# Mutating a Helical Minibinder Against Cytidine Deaminase

The target, a cytidine deaminase from Synergistota: MTKSPALAPFRAPWPEKYPSPEKLLQVAEEARSRAYAPYSRFSVGAAIYAEGSASFFTGCNIENGSYSLSMCAERNAAGAMIAGGFTKPLAIAVAGRQGEPCLPCGACRQFLAEFNPDLLIVLREGREAAVLSLKFLFPAPFILSAGGDL

The starting design, a 93-residue minibinder: SRRRLARELLAQLIQFQDDVFQFQDNMIGAFISGAGRSELDALLQQVDELIEIARRLKREFRALGMDRRRRQAQAYRDALREYRDAIEDYRNR

A model of the two together, with the target as the first chain:
């Protein structure tokens, strides 16, 4: 265990009115157990707290033999959120290998930024729930526009 | 042609974005593992190289009038400077 949390320089404040980040992260960790990851054996779970929702939206990764068809936990959780009628995630917890933070990949950072560039991200660091901001990890989303990017 | 040059530069921006994501993962991984001075010095060198790439992309997009892409390069440059500061703060502990 490090003397100070490795993610301390990147921490963001957690609004008191939100559900606890620990509870959100535990839900993501439970969702992780249901992942379909036979090829990499790297299971990921995600849980979203959305504005106006009384419940969390969960997902886990789904791998495919054609890797371009694989779906990450974060996008599956966002799919559940959208199907539930909600479009503004306020926080997402992402859980991977035990005891280690599991950062969203670049594609998932881009995907999540579509809905909320200020999204809070909850990761497991040792026994703690570390809270970061997506804005720190993805300062400039790639945004396509009509007529190209010239 | 100007259009082909713009497409090539956009591809470079996309690759640069991927490189920044890899750098973020490397930086955070180093902090978690308790990286020593030589590893932190290597990260500082890498972030300085990325900052220079961002400056170049910003200049080239400006020359082509691609203002949205210029602002993206600037945002990455600003974030990389913050990452550099975080590495220095970590090293000086």
């Amino acid at each position: 265990m490090t003397k100070s949390p490795a993610l301390a320089p990147f921490r963001a404040p957690w609004p008191e009115k939100y559900p606890s980040p620990e509870k959100l992260l535990q839900v993501a960790e439970e969702a992780r157990s249901r992942a379909y990851a036979p090829y990499s054996r790297f299971s990921v779970g995600a849980a979203i707290y959305a504005e106006g929702s009384a419940s969390f939206f969960t997902g886990c990764n789904i791998e495919n033999g054609s890797y371009s068809l694989s779906m990450c936990a974060e996008r599956n959780a966002a799919g559940a959120m959208i199907a539930g009628g909600f479009t503004k995630p306020l926080a997402i917890a992402v859980a991977g290998r035990q005891g280690e933070p599991c950062l969203p990949c670049g594609a998932c950072r881009q995907f999540l930024a579509e809905f909320n560039p200020d999204l809070l991200i909850v990761l497991r660091e040792g026994r703690e729930a570390a809270v970061l901001s997506l804005k720190f990890l993805f300062p400039a989303p790639f945004i396509l526009s009509a007529g190209g990017d010239l | 042609s100007r259009r082909r040059l713009a497409r090539e530069l956009l591809a470079q921006l996309i690759q640069f974005q991927d490189d920044v994501f890899q750098f973020q993962d490397n930086m955070i991984g180093a902090f978690i593992s308790g990286a020593g001075r030589s590893e932190l010095d290597a990260l500082l060198q890498q972030v300085d190289e990325l900052i220079e790439i961002a400056r170049r992309l910003k200049r080239e997009f400006r020359a082509l009038g691609m203002d949205r892409r210029r602002r993206q390069a600037q945002a990455y440059r600003d974030a990389l400077r913050e990452y550099r500061d975080a590495i220095e703060d970590y090293r000086n502990r």

The site includes the target's Ala6 and Phe10 near the N terminus, Pro101 to Arg109, and a largely nonpolar stretch running from Phe136 toward Asp149 and Leu150. The binder meets it with helices 1 and 3. All structures here are computer models, and every effect on binding is predicted from those models rather than measured.

Each design is built from, and compared with, the best so far, called the current lead. At first, this is the starting design.

## 1. Leu10 to Ser

Swap in serine for the binder's Leu10 and predicted binding stays about the same. The leucine, on helix 1, only grazes the target's Phe142 and Asp149, and the small, polar serine only grazes Leu150. Elsewhere, the binder's Arg69 loses its salt bridge to target Asp149, while its neighbor Arg68 settles against that residue. Leu10 apparently has little to give up, and the current lead is unchanged.

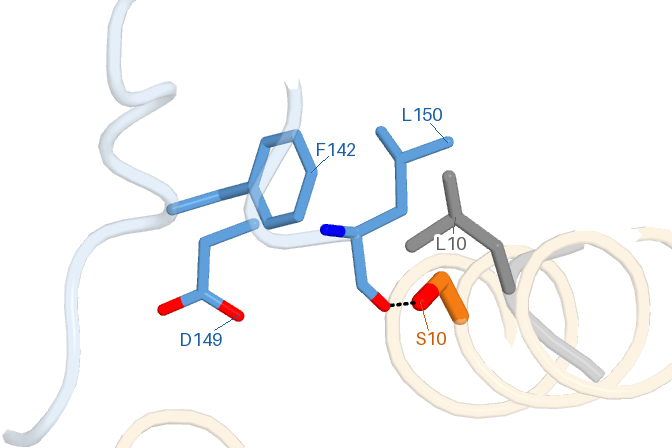
Leu10 to Ser near target Phe142, Asp149 and Leu150, with the old side chain gray, the new one orange and the target's residues blue. Here and below, any dashes link polar atoms that lie close in one sampled model; some don't hold up in repeat predictions, and the text doesn't count them.

## 2. Leu10 to Lys

With Leu10 changed to Lys, the binder is expected to hold the target about as firmly. The long lysine reaches the backbone of target Leu150 and forms a hydrogen bond. At the edge of an interface, such a bond probably does little more than replace one to water. The mutation is not kept.

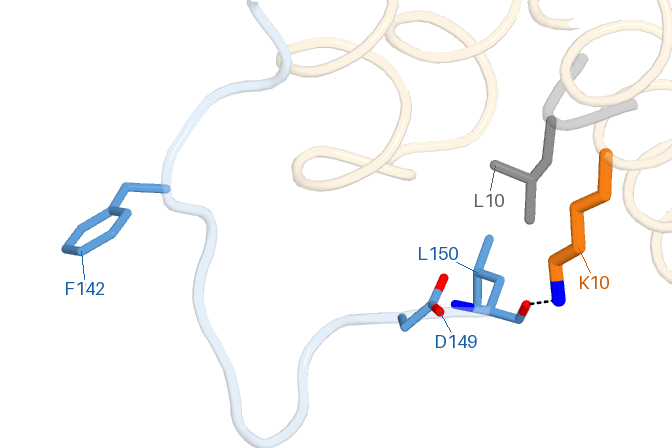
Leu10 to Lys, with target Phe142, Asp149 and Leu150.

## 3. Phe21 to Leu

In a word, the predicted effect of Phe21 to Leu is neutral. The phenylalanine, on helix 1, lies against the target's Gly106 and Phe138. Leucine keeps Phe138 but no longer reaches Gly106, while the binder's Gln17 gains a hydrogen bond to the backbone of target Phe142. A smaller nonpolar side chain seems adequate here, but the current lead keeps Phe21.

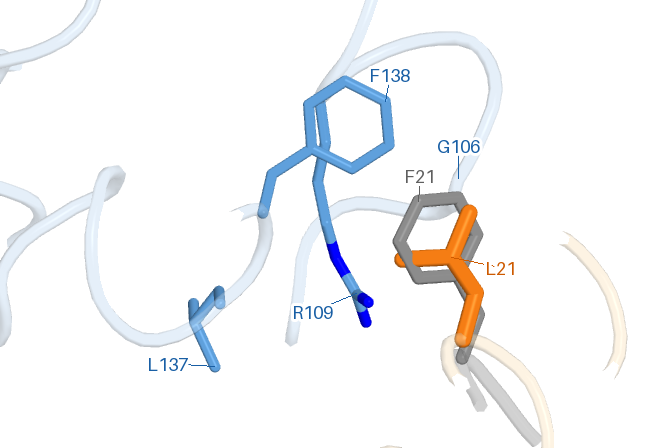
Phe21 to Leu, with target Gly106, Arg109, Leu137 and Phe138.

## 4. Phe31 to His

Exchange Phe31 for His and the modelled binding is much like the current lead's. Phe31, on helix 1, covers the target's Ala6 and Phe10, whereas the more polar histidine finds no consistent partner. The binder's Met27 now meets Ala6 and its Gln24 meets Phe10, which may make up the loss. Phe31 stays.

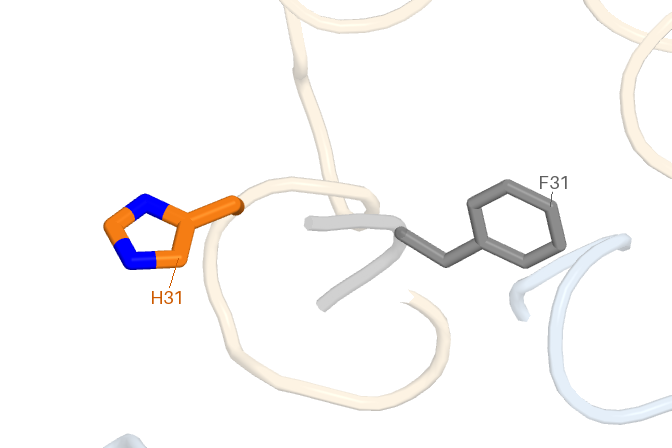
Phe31 to His, with the old binder superimposed on the new pose and no target residue near enough to draw.

## 5. Leu10 to Ile

With Leu10 changed to Ile, the predicted grip is essentially unchanged. Isoleucine rests against the target's Leu150, a closer contact than leucine makes, but the binder's Met66 loses its own contact with Leu150. Polar, charged and nonpolar replacements all fare alike, suggesting that binder position 10 bears little load. The leucine is retained.

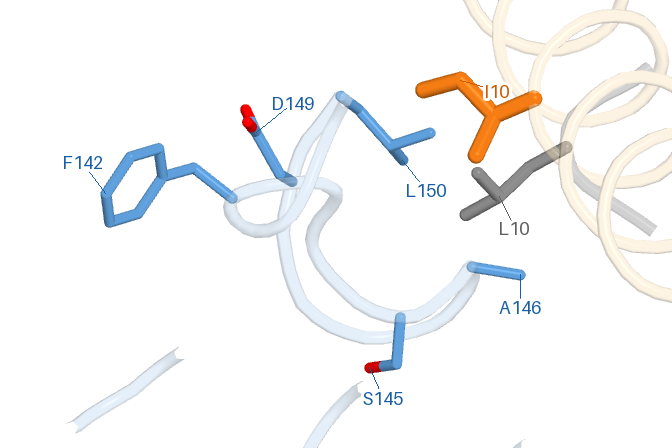
Leu10 to Ile, with target Phe142, Ser145, Ala146, Asp149 and Leu150.

## 6. Arg69 to Tyr

Arg69 to Tyr is best summed up as neutral in the prediction. The arginine, on helix 3, forms a salt bridge with target Asp149 and a hydrogen bond to the backbone of Ile143. Tyrosine gives up both and only skims target residues 143 to 145. The binder's Arg7 and Leu10 gain contact with target Leu150, so either these compensate or the salt bridge is worth little. Arg69 remains.

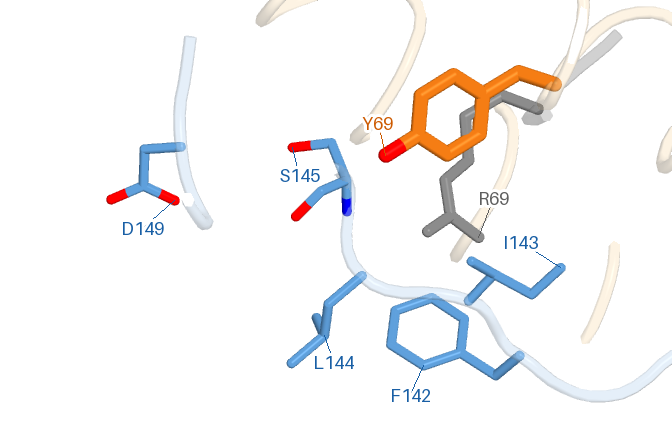
Arg69 to Tyr, with target Phe142, Ile143, Leu144, Ser145 and Asp149.

## 7. Met27 to Phe

Put Phe in place of Met27 and the result is a weaker predicted binder. The methionine, on helix 1, lies against the target's Phe10. The mutant cannot be placed reliably on the target, so its contacts offer no explanation. One possibility is that flexible methionine fits a space that a rigid ring cannot. The mutation is discarded.

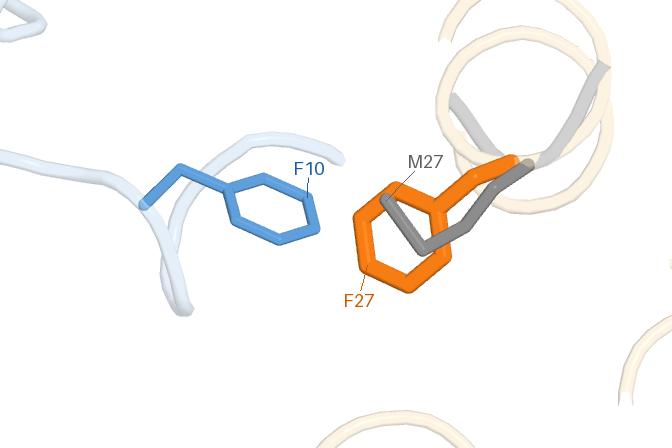
Met27 to Phe beside target Phe10, with the variant superimposed on the earlier design's pose.

## 8. Tyr76 to Trp

With Tyr76 changed to Trp, the binder is predicted to hold the target more firmly. The tyrosine, on helix 3, touches target Pro139 and Ala140 and hydrogen-bonds to the Ala140 backbone. Tryptophan lies against Phe138 and Pro139 instead, and the binder's Gln72 picks up a bond to the Ala140 backbone. The larger ring probably covers this nonpolar stretch more fully without leaving the backbone unpaired. This design becomes the current lead.

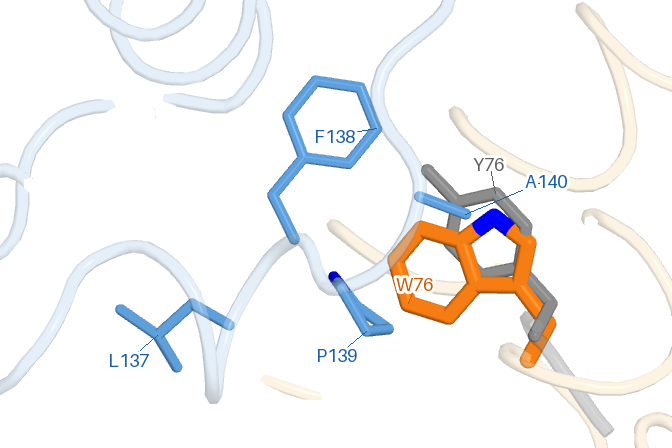
Tyr76 to Trp, with target Leu137, Phe138, Pro139 and Ala140.

## 9. Ile32 to Val

The computed verdict on Ile32 to Val is neutral. In the current lead, this helix 1 residue touches the target's Pro101. Valine, shorter by one carbon, loses that contact and just brushes Ala6. Elsewhere, the binder's Ile28, Tyr83 and Tyr90 gain contacts with the target's N-terminal segment, while others slip away. The exchange appears even, and valine is not adopted.

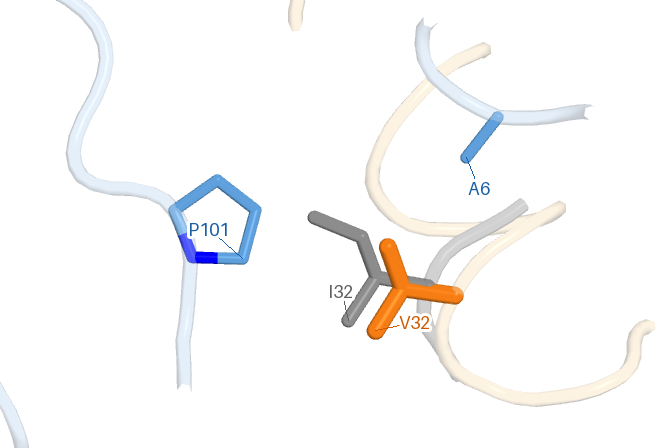
Ile32 to Val, with target Ala6 and Pro101.

## 10. Ile32 to Tyr

Swap in Tyr for Ile32 and the binder ends up with stronger predicted binding. Tyrosine keeps target Pro101, extends to Ser4, Ala6, Leu7 and Glu125, and hydrogen-bonds to Glu125. Ile28, Tyr83 and Tyr90 of the binder gain the same contacts as in the valine design, so the benefit more likely comes from the tyrosine itself. Its ring spans separate target segments, and its hydroxyl suits an acidic neighbor. The current lead now carries Trp76 and Tyr32.

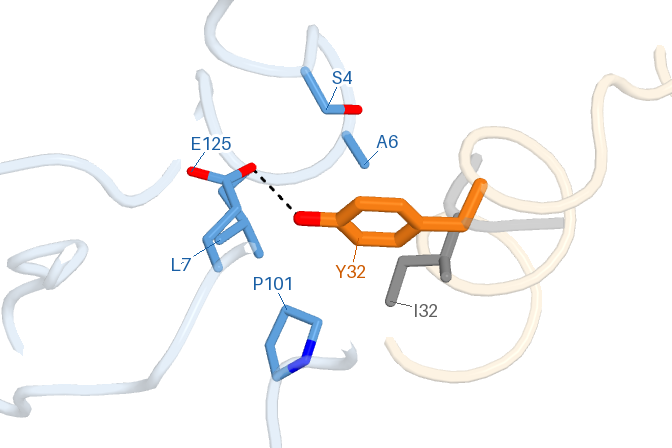
Ile32 to Tyr, with target Ser4, Ala6, Leu7, Pro101 and Glu125.

## 11. Glu52 to Ala

With Glu52 changed to Ala, the binder is expected to hold on just about as well. The position lies on helix 2, and neither side chain makes a lasting contact with the target. Removing a charge outside the interface seems to matter little, and the current lead stands.

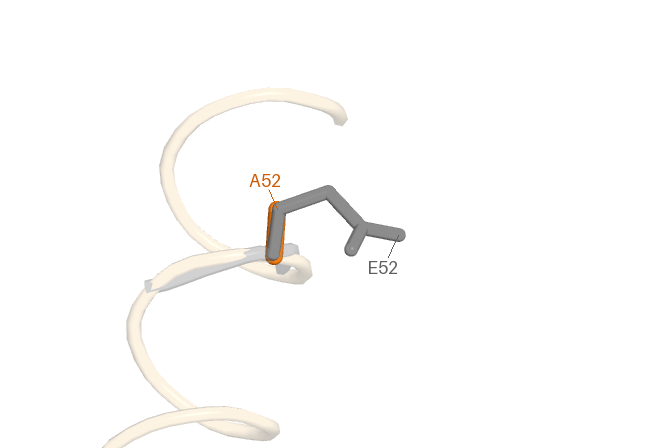
Glu52 to Ala, with no target residue near enough to draw.

## 12. Ile53 to Thr, Ala86 to Leu and Tyr90 to Gln

Taken together, Ile53 to Thr, Ala86 to Leu and Tyr90 to Gln are predicted to be better. Position 53, on helix 2, stays clear of the target. On helix 3, Leu86 sits against target Pro9, which alanine hardly reaches, while Gln90 loosens the contact Tyr90 has with Pro5. The binder's Glu82 also meets Pro9. Fuller coverage of the proline is a plausible benefit, but no mutation is tested alone, so none can take the credit. All three enter the current lead.

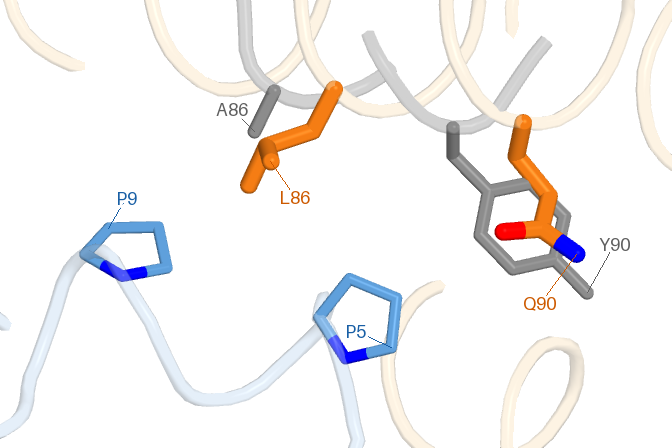
Ala86 to Leu and Tyr90 to Gln, with target Pro5 and Pro9.

## 13. Gln72 to Arg

Replace Gln72 with Arg and modelled binding remains about level. Both side chains, on helix 3, touch the target's Ala140 and Phe142, but arginine lacks glutamine's hydrogen bond to the Ala140 backbone. The binder also shifts: its Ile28 leaves target Ala6 and Leu7 for Pro101, and its Phe31 meets Pro9 and Phe10. The gains and losses seem to balance, and Gln72 is kept.

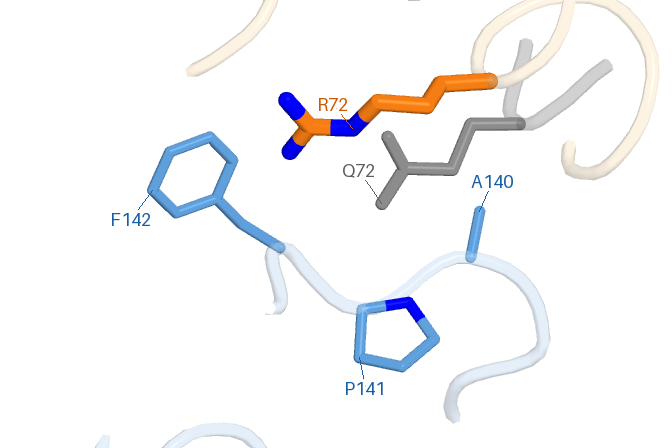
Gln72 to Arg, with target Ala140, Pro141 and Phe142.

## 14. Gln24 to Glu

With Gln24 changed to Glu, the binder is predicted to hold the target far less firmly. The glutamine, on helix 1, nestles against target Leu137 and hydrogen-bonds to both its backbone and Arg109. No dependable binding arrangement emerges for the mutant. Glutamate might seem a natural partner for Arg109, but it lacks the amide's hydrogen bond donor, and its charge may be costly to bury. The mutation is dropped.

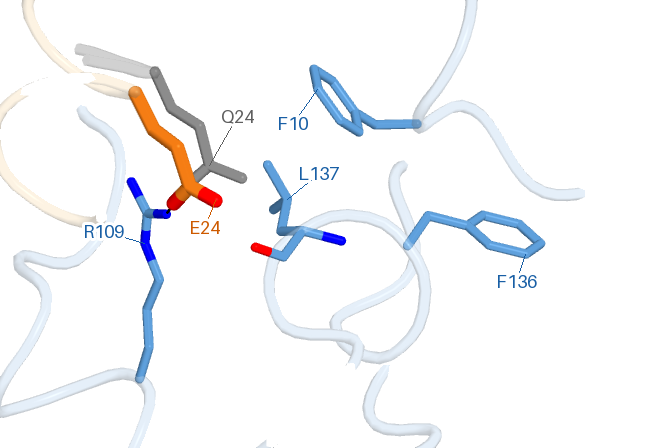
Gln24 to Glu, with target Phe10, Arg109, Phe136 and Leu137.

## 15. Tyr83 to Glu

The prediction for Tyr83 to Glu is, in short, far worse. The tyrosine, on helix 3, covers the target's Pro9 and Phe10, and glutamate retains only Phe10. The binder's Gln24 also loses its hydrogen bond and side-chain contact with target Leu137. A charge on this nonpolar patch is probably unfavorable and appears to unsettle the neighboring interface. Tyr83 stays.

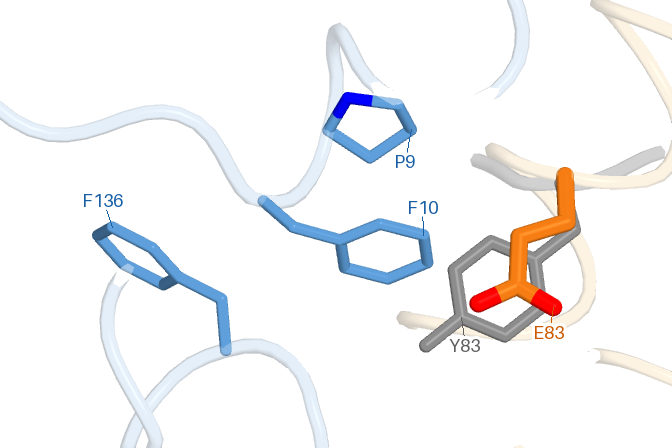
Tyr83 to Glu, with target Pro9, Phe10 and Phe136.

## 16. Gln24 to Arg

Swap in Arg for Gln24 and the result is a far weaker predicted binder. As with glutamate, the model finds no trustworthy placement, so glutamine's bonds to target Arg109 and Leu137 have no visible replacement. Arginine is longer and would bring a positive charge beside Arg109. Since both charges fare badly, the position likely needs a neutral group that can both donate and accept hydrogen bonds. The current lead is unchanged.

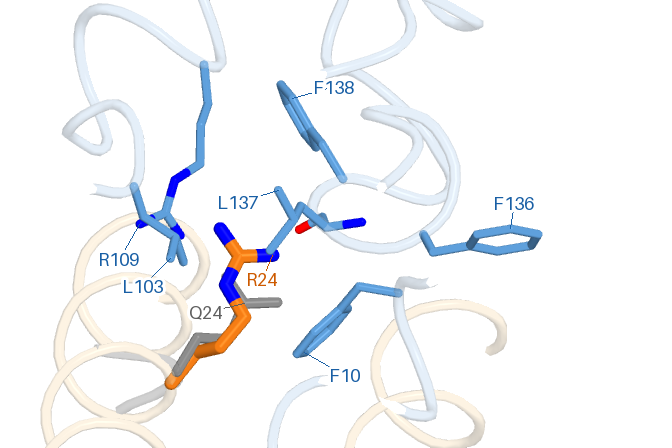
Gln24 to Arg, superimposed on the earlier design's pose, with target Phe10, Leu103, Arg109, Phe136, Leu137 and Phe138.

## 17. Arg68 to Asn

With Arg68 changed to Asn, the binder is expected to hold the target more firmly. Either side chain, on helix 3, only grazes target Asp149, so local contacts do not explain the gain. Farther away, the binder's Phe31 moves from target Pro5 and Ala6 to Pro9 and Phe10, and its Tyr32 gains a hydrogen bond to the backbone of target Gly99. The effect may be indirect. This design becomes the current lead.

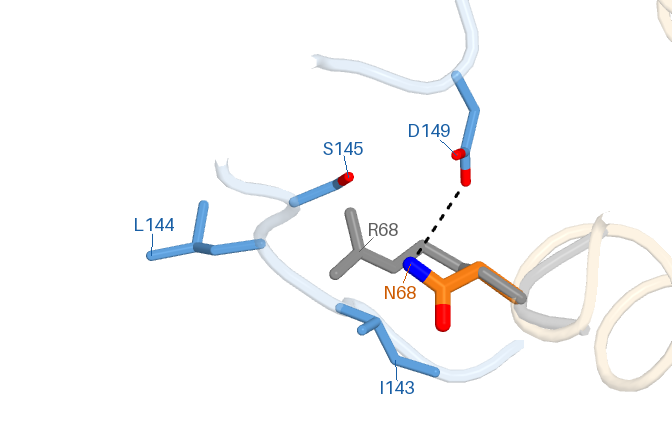
Arg68 to Asn, with the old binder superimposed on the new pose, beside target Ile143, Leu144, Ser145 and Asp149.

## The best design and what the target wants

The best design overall: SRRRLARELLAQLIQFQDDVFQFQDNMIGAFYSGAGRSELDALLQQVDELIETARRLKREFRALGMDNRRRQAQAWRDALREYRDLIEDQRNR

It carries Tyr32, Thr53, Asn68, Trp76, Leu86 and Gln90. Its predicted binding is far better than the starting design's, and its interface is modelled with confidence.

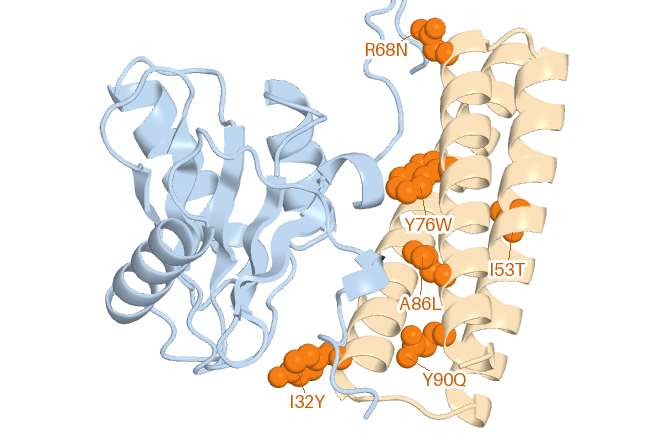
The final complex, with the target pale blue, the binder pale orange and the side chains that differ from the start as orange spheres.

The predictions favor a polar anchor surrounded by nonpolar contacts. The anchor is the binder's Gln24, bonded to target Arg109 and the Leu137 backbone. Beside it, binder Asp25 forms a salt bridge with Arg109, although its contribution is untested.

Large aromatic side chains are favored at three binder positions. Trp76 covers target Leu137 to Pro139, Tyr32 reaches Gly99 to Pro101 and Glu125, and Tyr83 contacts Phe136 and bonds to its backbone in the final model. The binder's Met27, Ile28, Phe31 and Leu86 gather around target Phe10, though Leu86 is supported only as part of a combined change. Asn is preferred to Arg at binder position 68, for unclear reasons.

Binder positions 10, 21, 31, 52, 69 and 72 tolerate the replacements tried, and new contacts with target Leu150 bring no net predicted gain. The changes the predictions warn against are a charge of either sign at binder position 24, an acidic side chain at 83, and phenylalanine in place of the flexible methionine at 27.